User: The target is an HNH endonuclease, possibly just one domain of it: MTPKKKDRITSIKNSSKKKKLENPDLSGFFRLMLEELSTIRMSMTGKAIHFPTVCNVCHILPKRLYKSVATCRDNIVFLHESEHTVFDMYLDRMEFDKLETEFPFVWKYAVKKVLDMESRGMIKERGRLIIEIIDRYDRRKD

The starting binder is a nanobody, numbered sequentially along its chain: QVQLQESGGGLVQPGGSLRLSCAASGTFFLFGPMGWYRQAPGKERELVASISYVGNTLYAESVEGRFTISRDNVKNTLYLQMNSLKPEDTAMYYCRDFYEQSWGQGTQVTVSS

Modelled complex:
């Protein structure tokens, strides 16, 4: 029962508990992301994406390490293939200064989404990346 | 949280012109791609045109050459200039911010003889 009116595209959600509205499986999630990107055909940096593939669907918090948000739309940015590899490399190395200078708008978006997900208690894992993002960017830790 | 407000729709004869506007507010609109979509009765919503922050554009084949998308990043406003309008262009037109996955409420365009 994929999201039907919890807003299929814009904002979402109508369920009481954690039942069947369980996490969609990862392959179904990628299909939904590719359907969305097919209606846009442009990366978040403004590069054309003529034939969307999973290489254009980029997790901010890596899906292997952050399973609690692996199928969360807010954990996704759309990038051209040429950008995705570089973005992932900077994330893996936590080179936040390079993310800020080479992906300024995408990274500002990504940080906001990660902090929003964190404030809602959605991120269950406490890996190094989420800790470092909070440490560097979360003004609410005051 | 982007707020989007479309305007500029109306009734026009075939061959006429309209200019749609979408006033937007929100941090992410200023830096993200935006697009115009349309939905005719009984049909799915379709992309008409999109534009990146720096001005790269993409058009649906059905409107290329007749429609021009533009944006004013100072006023946070997205535009669609529609020339040589055809009855097939009759639809509700929506603007969208691709970062926030937000839609406006729409503005009706009706092209009738």
């Amino acid at each position: 029962m994929t999201p039907k009116k919890k807003d299929r595209i814009t904002s979402i959600k109508n369920s009481s508990k954690k039942k069947k509205l369980e996490n969609p499986d990862l392959s179904g999630f990628f299909r939904l992301m590719l359907e969305e990107l097919s209606t846009i055909r442009m990366s978040m940096t403004g590069k054309a994406i003529h034939f969307p593939t999973v290489c254009n669907v980029c997790h901010i918090l890596p899906k292997r390490l952050y399973k609690s948000v692996a199928t969360c739309r807010d954990n996704i940015v759309f990038l051209h293939e040429s950008e995705h590899t570089v973005f992932d490399m900077y994330l893996d190395r936590m080179e936040f200064d390079k993310l800020e200078t080479e992906f300024p708008f995408v990274w500002k978006y990504a940080v906001k989404k990660v902090l929003d997900m964190e404030s809602r208690g959605m991120i269950k894992e406490r890996g190094r990346l989420i800790i470092e993002i909070i440490d560097r960017y979360d003004r609410r830790k005051d | 949280q982007v707020q989007l407000q479309e305007s500029g729709g109306g009734l026009v004869q075939p061959g006429g012109s309209l200019r749609l506007s979408c006033a937007a507010s929100g941090t992410f609109f200023l830096f993200g791609p935006m697009g115009w979509y349309r939905q005719a009765p009984g049909k799915e919503r379709e992309l008409v045109a999109s534009i990146s922050y720096v001005g790269n554009t993409l058009y649906a084949e059905s409107v290329e050459g007749r429609f021009t998308i533009s944006r004013d990043n100072v006023k946070n406003t997205l535009y669609l200039q529609m020339n040589s309008l055809k009855p097939e262009d009759t639809a509700m037109y929506y603007c969208r911010d691709f970062y926030e996955q937000s839609w406006g409420q729409g503005t009706q365009v009706t092209v009738s003889s």

Model: All structures and binding effects discussed here are computed predictions rather than measurements.

User: What does the first round give, with isoleucine in place of the binder's Ser50 in CDR2?

Model: Ser50 only grazes the target's Ile40 and Met42. With isoleucine, predicted binding is reduced. The new side chain rests against both, but the binder's Tyr37 loses its hydrogen bond to the target's Thr39 backbone, which may outweigh the added contact. The starting design remains the current lead.

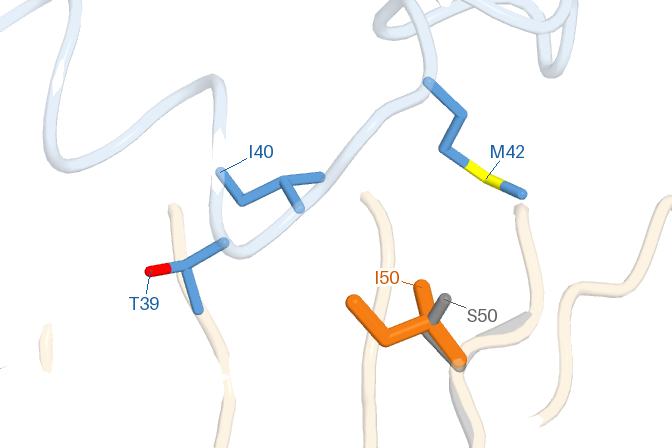
Isoleucine in place of Ser50 near target Thr39, Ile40 and Met42, with the old side chain gray, the new one orange and target residues blue. These views use one predicted model apiece and draw its polar contacts as dashes; the description keeps to bonds found in a majority of the models.

User: What about aspartate in place of Tyr99 in CDR3?

Model: The tyrosine lies against the target's Met44 and Tyr109 and hydrogen-bonds to the Met44 backbone. The variant ranks worse and is dropped. Aspartate keeps only the Tyr109 contact, and a short, charged side chain is probably a poor substitute for a ring on this largely nonpolar surface.

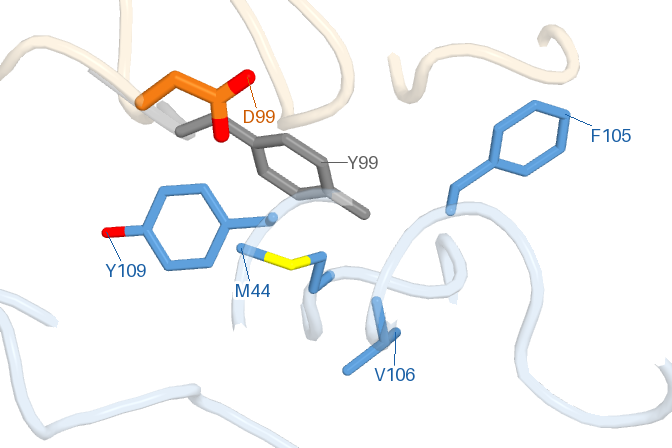
Aspartate in place of Tyr99, with target Met44, Phe105 and Tyr109.

User: Suppose we pair tyrosine in place of Phe31 in CDR1 with glutamate in place of Gln101 in CDR3.

Model: Phe31 touches the target's Phe105, and Gln101 its Arg73. Predicted binding is weaker, so neither replacement stays. Tyr31 adds contact with Lys108, while Glu101 forms a salt bridge with Arg73 but sits near the target's negative Glu36. The binder's Asn56 also loses its hydrogen bond to the Gly46 backbone. Repulsion may contribute, though the two replacements cannot be judged separately.

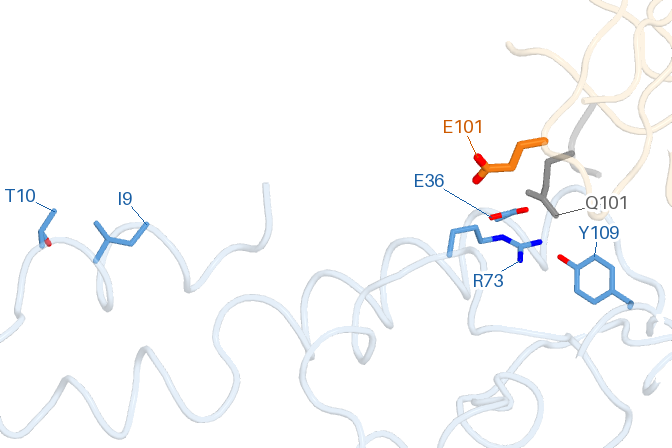
Glutamate in place of Gln101, with target Glu36, Arg73 and Tyr109.

User: And tryptophan in place of Arg96 with arginine in place of Gln101, both in CDR3?

Model: Arg96 makes a salt bridge with the target's Glu36 and a hydrogen bond to Thr39, while Gln101 leans on Arg73. Predicted binding is improved, and this becomes the current lead. Trp96 settles against the target's Ile40. Arg101 forms a salt bridge with Asp74 and a hydrogen bond to Tyr109, despite the positive Arg73 and Lys113 nearby. The binder shifts, and its Tyr37 now bonds to the backbone of Ile40 instead of Thr39. Nonpolar packing and the new polar links could both help, but neither replacement can take the credit alone.

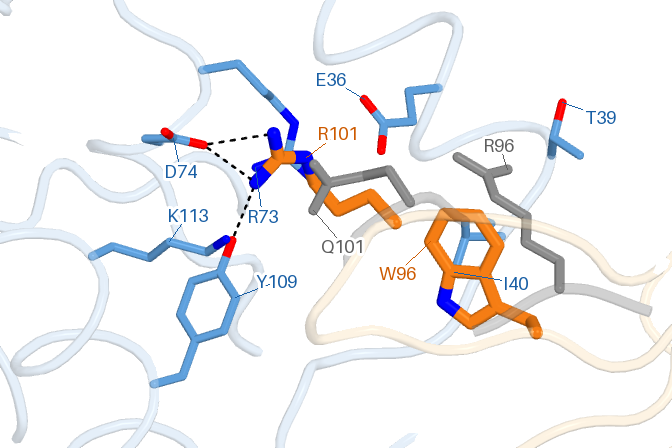
Tryptophan in place of Arg96 and arginine in place of Gln101, with target Glu36, Ile40, Arg73, Asp74 and Tyr109.

User: How does asparagine in place of Pro33 in CDR1 fare?

Model: In the current lead, the proline meets the target's Met44, Gly46 and Phe105. The variant is inferior by the score and is set aside. Asparagine hydrogen-bonds to the Met44 backbone but gives up packing against Met44 and Gly46. The binder's Tyr99 gains contact with Phe105 while its Phe98 loses it. The bond apparently does not repay the altered packing.

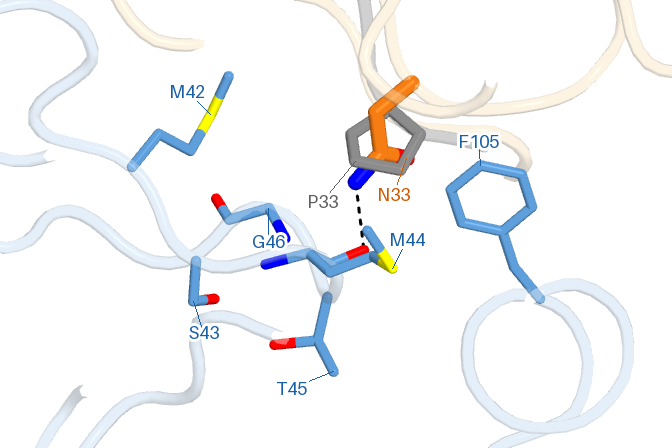
Asparagine in place of Pro33, with target Met44, Gly46 and Phe105.

User: What happens with asparagine in place of Gly35 in CDR1?

Model: This glycine has no consistent contact with the target. The variant is far less likely to bind, by the model, so glycine stays. The binder takes a different pose, with Asn35 just brushing the target's Ile40. Perhaps the previous arrangement has no room for this side chain.

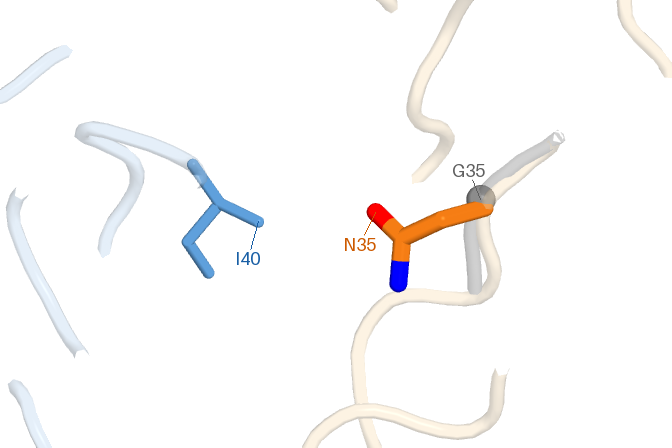
Asparagine in place of Gly35 near target Ile40, with the old binder overlaid on the new pose.

User: Does arginine in place of Ser50 change anything?

Model: The serine now rests on the target's Met42. Predicted binding is essentially unchanged, and the current lead stands. Arginine also touches Met42, while the binder's Leu58 loses contact with Ala48 and its Tyr99 with Lys112. The long side chain seems to be accommodated without finding a charged partner.

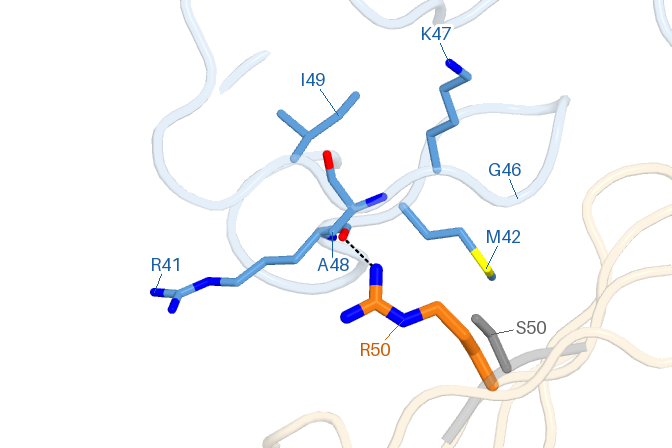
Arginine in place of Ser50, with target Arg41, Met42 and Ala48.

User: What follows from aspartate in place of Gly32 in CDR1?

Model: Gly32 makes only faint contact with the target's Phe105. The variant ranks far worse and is discarded. It yields no reliable pose, so its contacts cannot be read. The loop may need glycine's small size or backbone freedom.

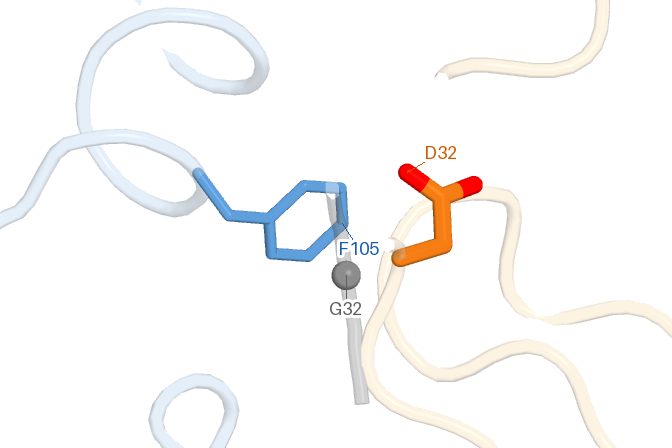
Aspartate in place of Gly32 near target Phe105, with the variant overlaid on the earlier pose.

User: Consider tyrosine in place of Phe31 together with proline in place of Arg101.

Model: Phe31 lies against the target's Phe105 and Lys108, while Arg101 engages Arg73, Asp74 and Tyr109. Predicted binding is greatly reduced, and neither replacement is kept. The pose moves, Tyr31 retains only Phe105, and Pro101 makes no lasting contact. Losing the salt bridge and hydrogen bond is a plausible cause, although the tyrosine may share the blame.

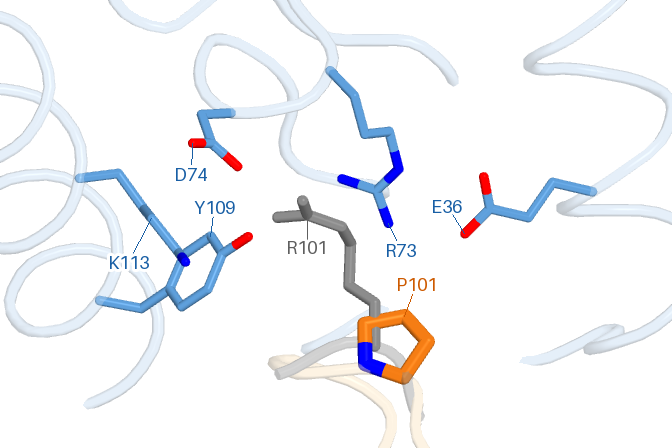
Proline in place of Arg101, with target Arg73, Asp74 and Tyr109.

User: And tryptophan in place of Phe28 in CDR1?

Model: The phenylalanine touches the target's Lys112. The variant ranks about the same, so Phe28 remains. Tryptophan finds no stable contact, which suggests that this position contributes little.

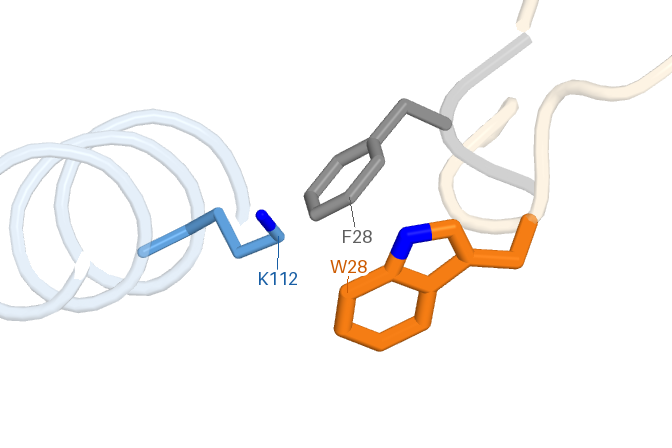
Tryptophan in place of Phe28 near target Lys112, with the old binder overlaid on the new pose.

User: What about tryptophan in place of Gly32 plus valine in place of Phe98 in CDR3?

Model: Gly32 skims the target's Phe105, whereas Phe98 nestles among Ile40, Met42, Ser43, Met44 and Phe105. Predicted binding is much weaker, and the current lead holds. The binder shifts, putting Trp32 against Met44 and Tyr109. Val98 instead touches Glu36 and bonds through its backbone to Arg73. Removing the ring from its mostly nonpolar pocket could be costly, as could adding bulk at position 32, and this round cannot separate them.

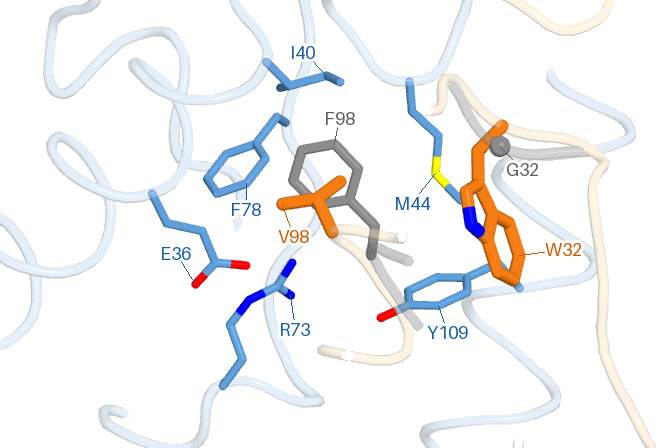
Tryptophan in place of Gly32 and valine in place of Phe98 near target Glu36, Met44, Arg73 and Tyr109, with the old binder overlaid on the new pose.

User: How does methionine in place of Ser50 compare?

Model: Ser50 still sits against the target's Met42. The variant is far inferior by the score and is not kept. No dependable pose emerges, so contacts offer no explanation. Size alone is an unlikely reason, since arginine is tolerated here.

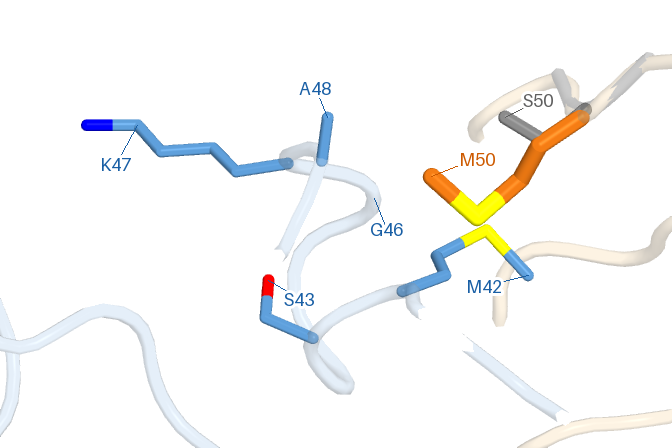
Methionine in place of Ser50 near target Met42 and Ala48, with the variant overlaid on the earlier pose.

User: What does threonine in place of Pro33 do?

Model: Pro33 contacts the target's Met44, Gly46 and Phe105. With threonine, predicted binding is stronger, making this the current lead. Thr33 hydrogen-bonds to the Met44 backbone and packs against Met42, and the binder's Tyr99 gains contact with Phe105. Asparagine also gives that bond and the Tyr99 contact, so the difference may lie in threonine's compact, branched shape, which reaches Met42 and leaves the binder's Phe98 on Phe105.

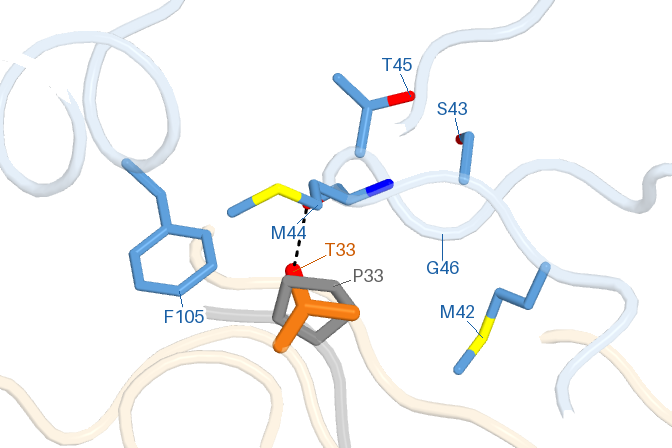
Threonine in place of Pro33, with target Met42, Met44 and Phe105.

User: Suppose we combine tryptophan in place of Leu30 in CDR1 with phenylalanine in place of Leu58 in CDR2.

Model: Leu30 has no persistent target contact, and Leu58 touches the target's Ala48. The pair is less likely to bind, by the model, so both leucines stay. Trp30 reaches Phe105 and Lys108, and Phe58 keeps the Ala48 contact. These contacts do not explain the decline.

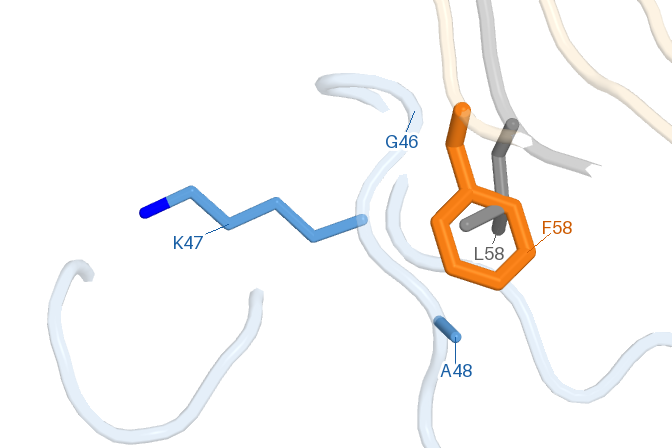
Phenylalanine in place of Leu58, with target Gly46, Lys47 and Ala48.

User: And tyrosine in place of Phe98?

Model: The phenylalanine is surrounded by the target's Ile40, Met42, Ser43, Met44 and Phe105. Tyrosine ranks better and joins the current lead. It preserves that packing, extends it to Phe78, and hydrogen-bonds to the Met42 backbone. The likely advantage is a hydroxyl that finds a polar partner while the ring still fills the pocket.

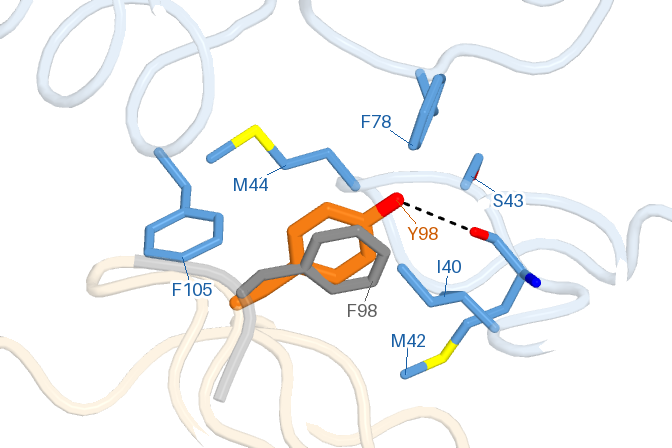
Tyrosine in place of Phe98, with target Ile40, Met42, Met44, Phe78 and Phe105.

User: Which design is best overall?

Model: The current lead, carrying Thr33, Trp96, Tyr98 and Arg101, ranks far better than the start and has a confidently predicted interface. Its sequence is: QVQLQESGGGLVQPGGSLRLSCAASGTFFLFGTMGWYRQAPGKERELVASISYVGNTLYAESVEGRFTISRDNVKNTLYLQMNSLKPEDTAMYYCWDYYERSWGQGTQVTVSS

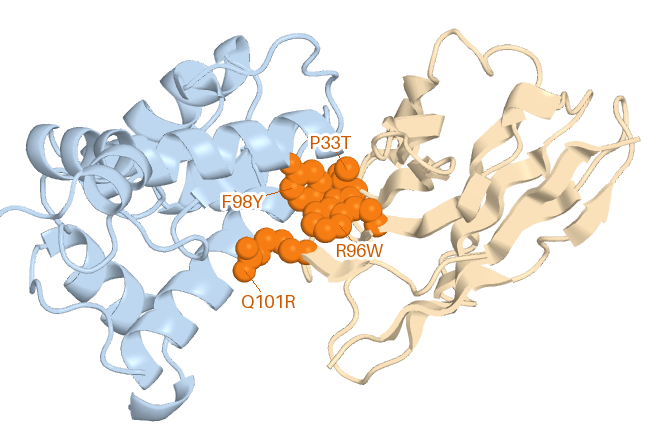
The whole final complex, with the target pale blue, the binder pale orange and side chains that differ from the start as orange spheres.

User: What does this target want from a binder?

Model: The predictions favor covering the target's nonpolar patch around Ile40, Met42, Met44 and Phe105 while hydrogen-bonding to the backbone exposed there. On the binder, that means tyrosine at 98, a compact polar threonine at 33, Tyr37 bonding to the Ile40 backbone, and an aromatic ring at 99 beside Phe105 and Tyr109. Tryptophan at 96, against Ile40, and arginine at 101, reaching Asp74 and Tyr109, are favored as a pair.

The predictions also favor keeping the binder's Gly32, Gly35 and Ser50. They argue against aspartate at 99, asparagine at 33, and isoleucine or methionine at 50. Valine at 98 and glutamate or proline at 101 look unpromising, though each appears only alongside another replacement. Extra contact alone does not ensure stronger predicted binding; the favored side chains tend to combine close packing with well-placed polar bonds.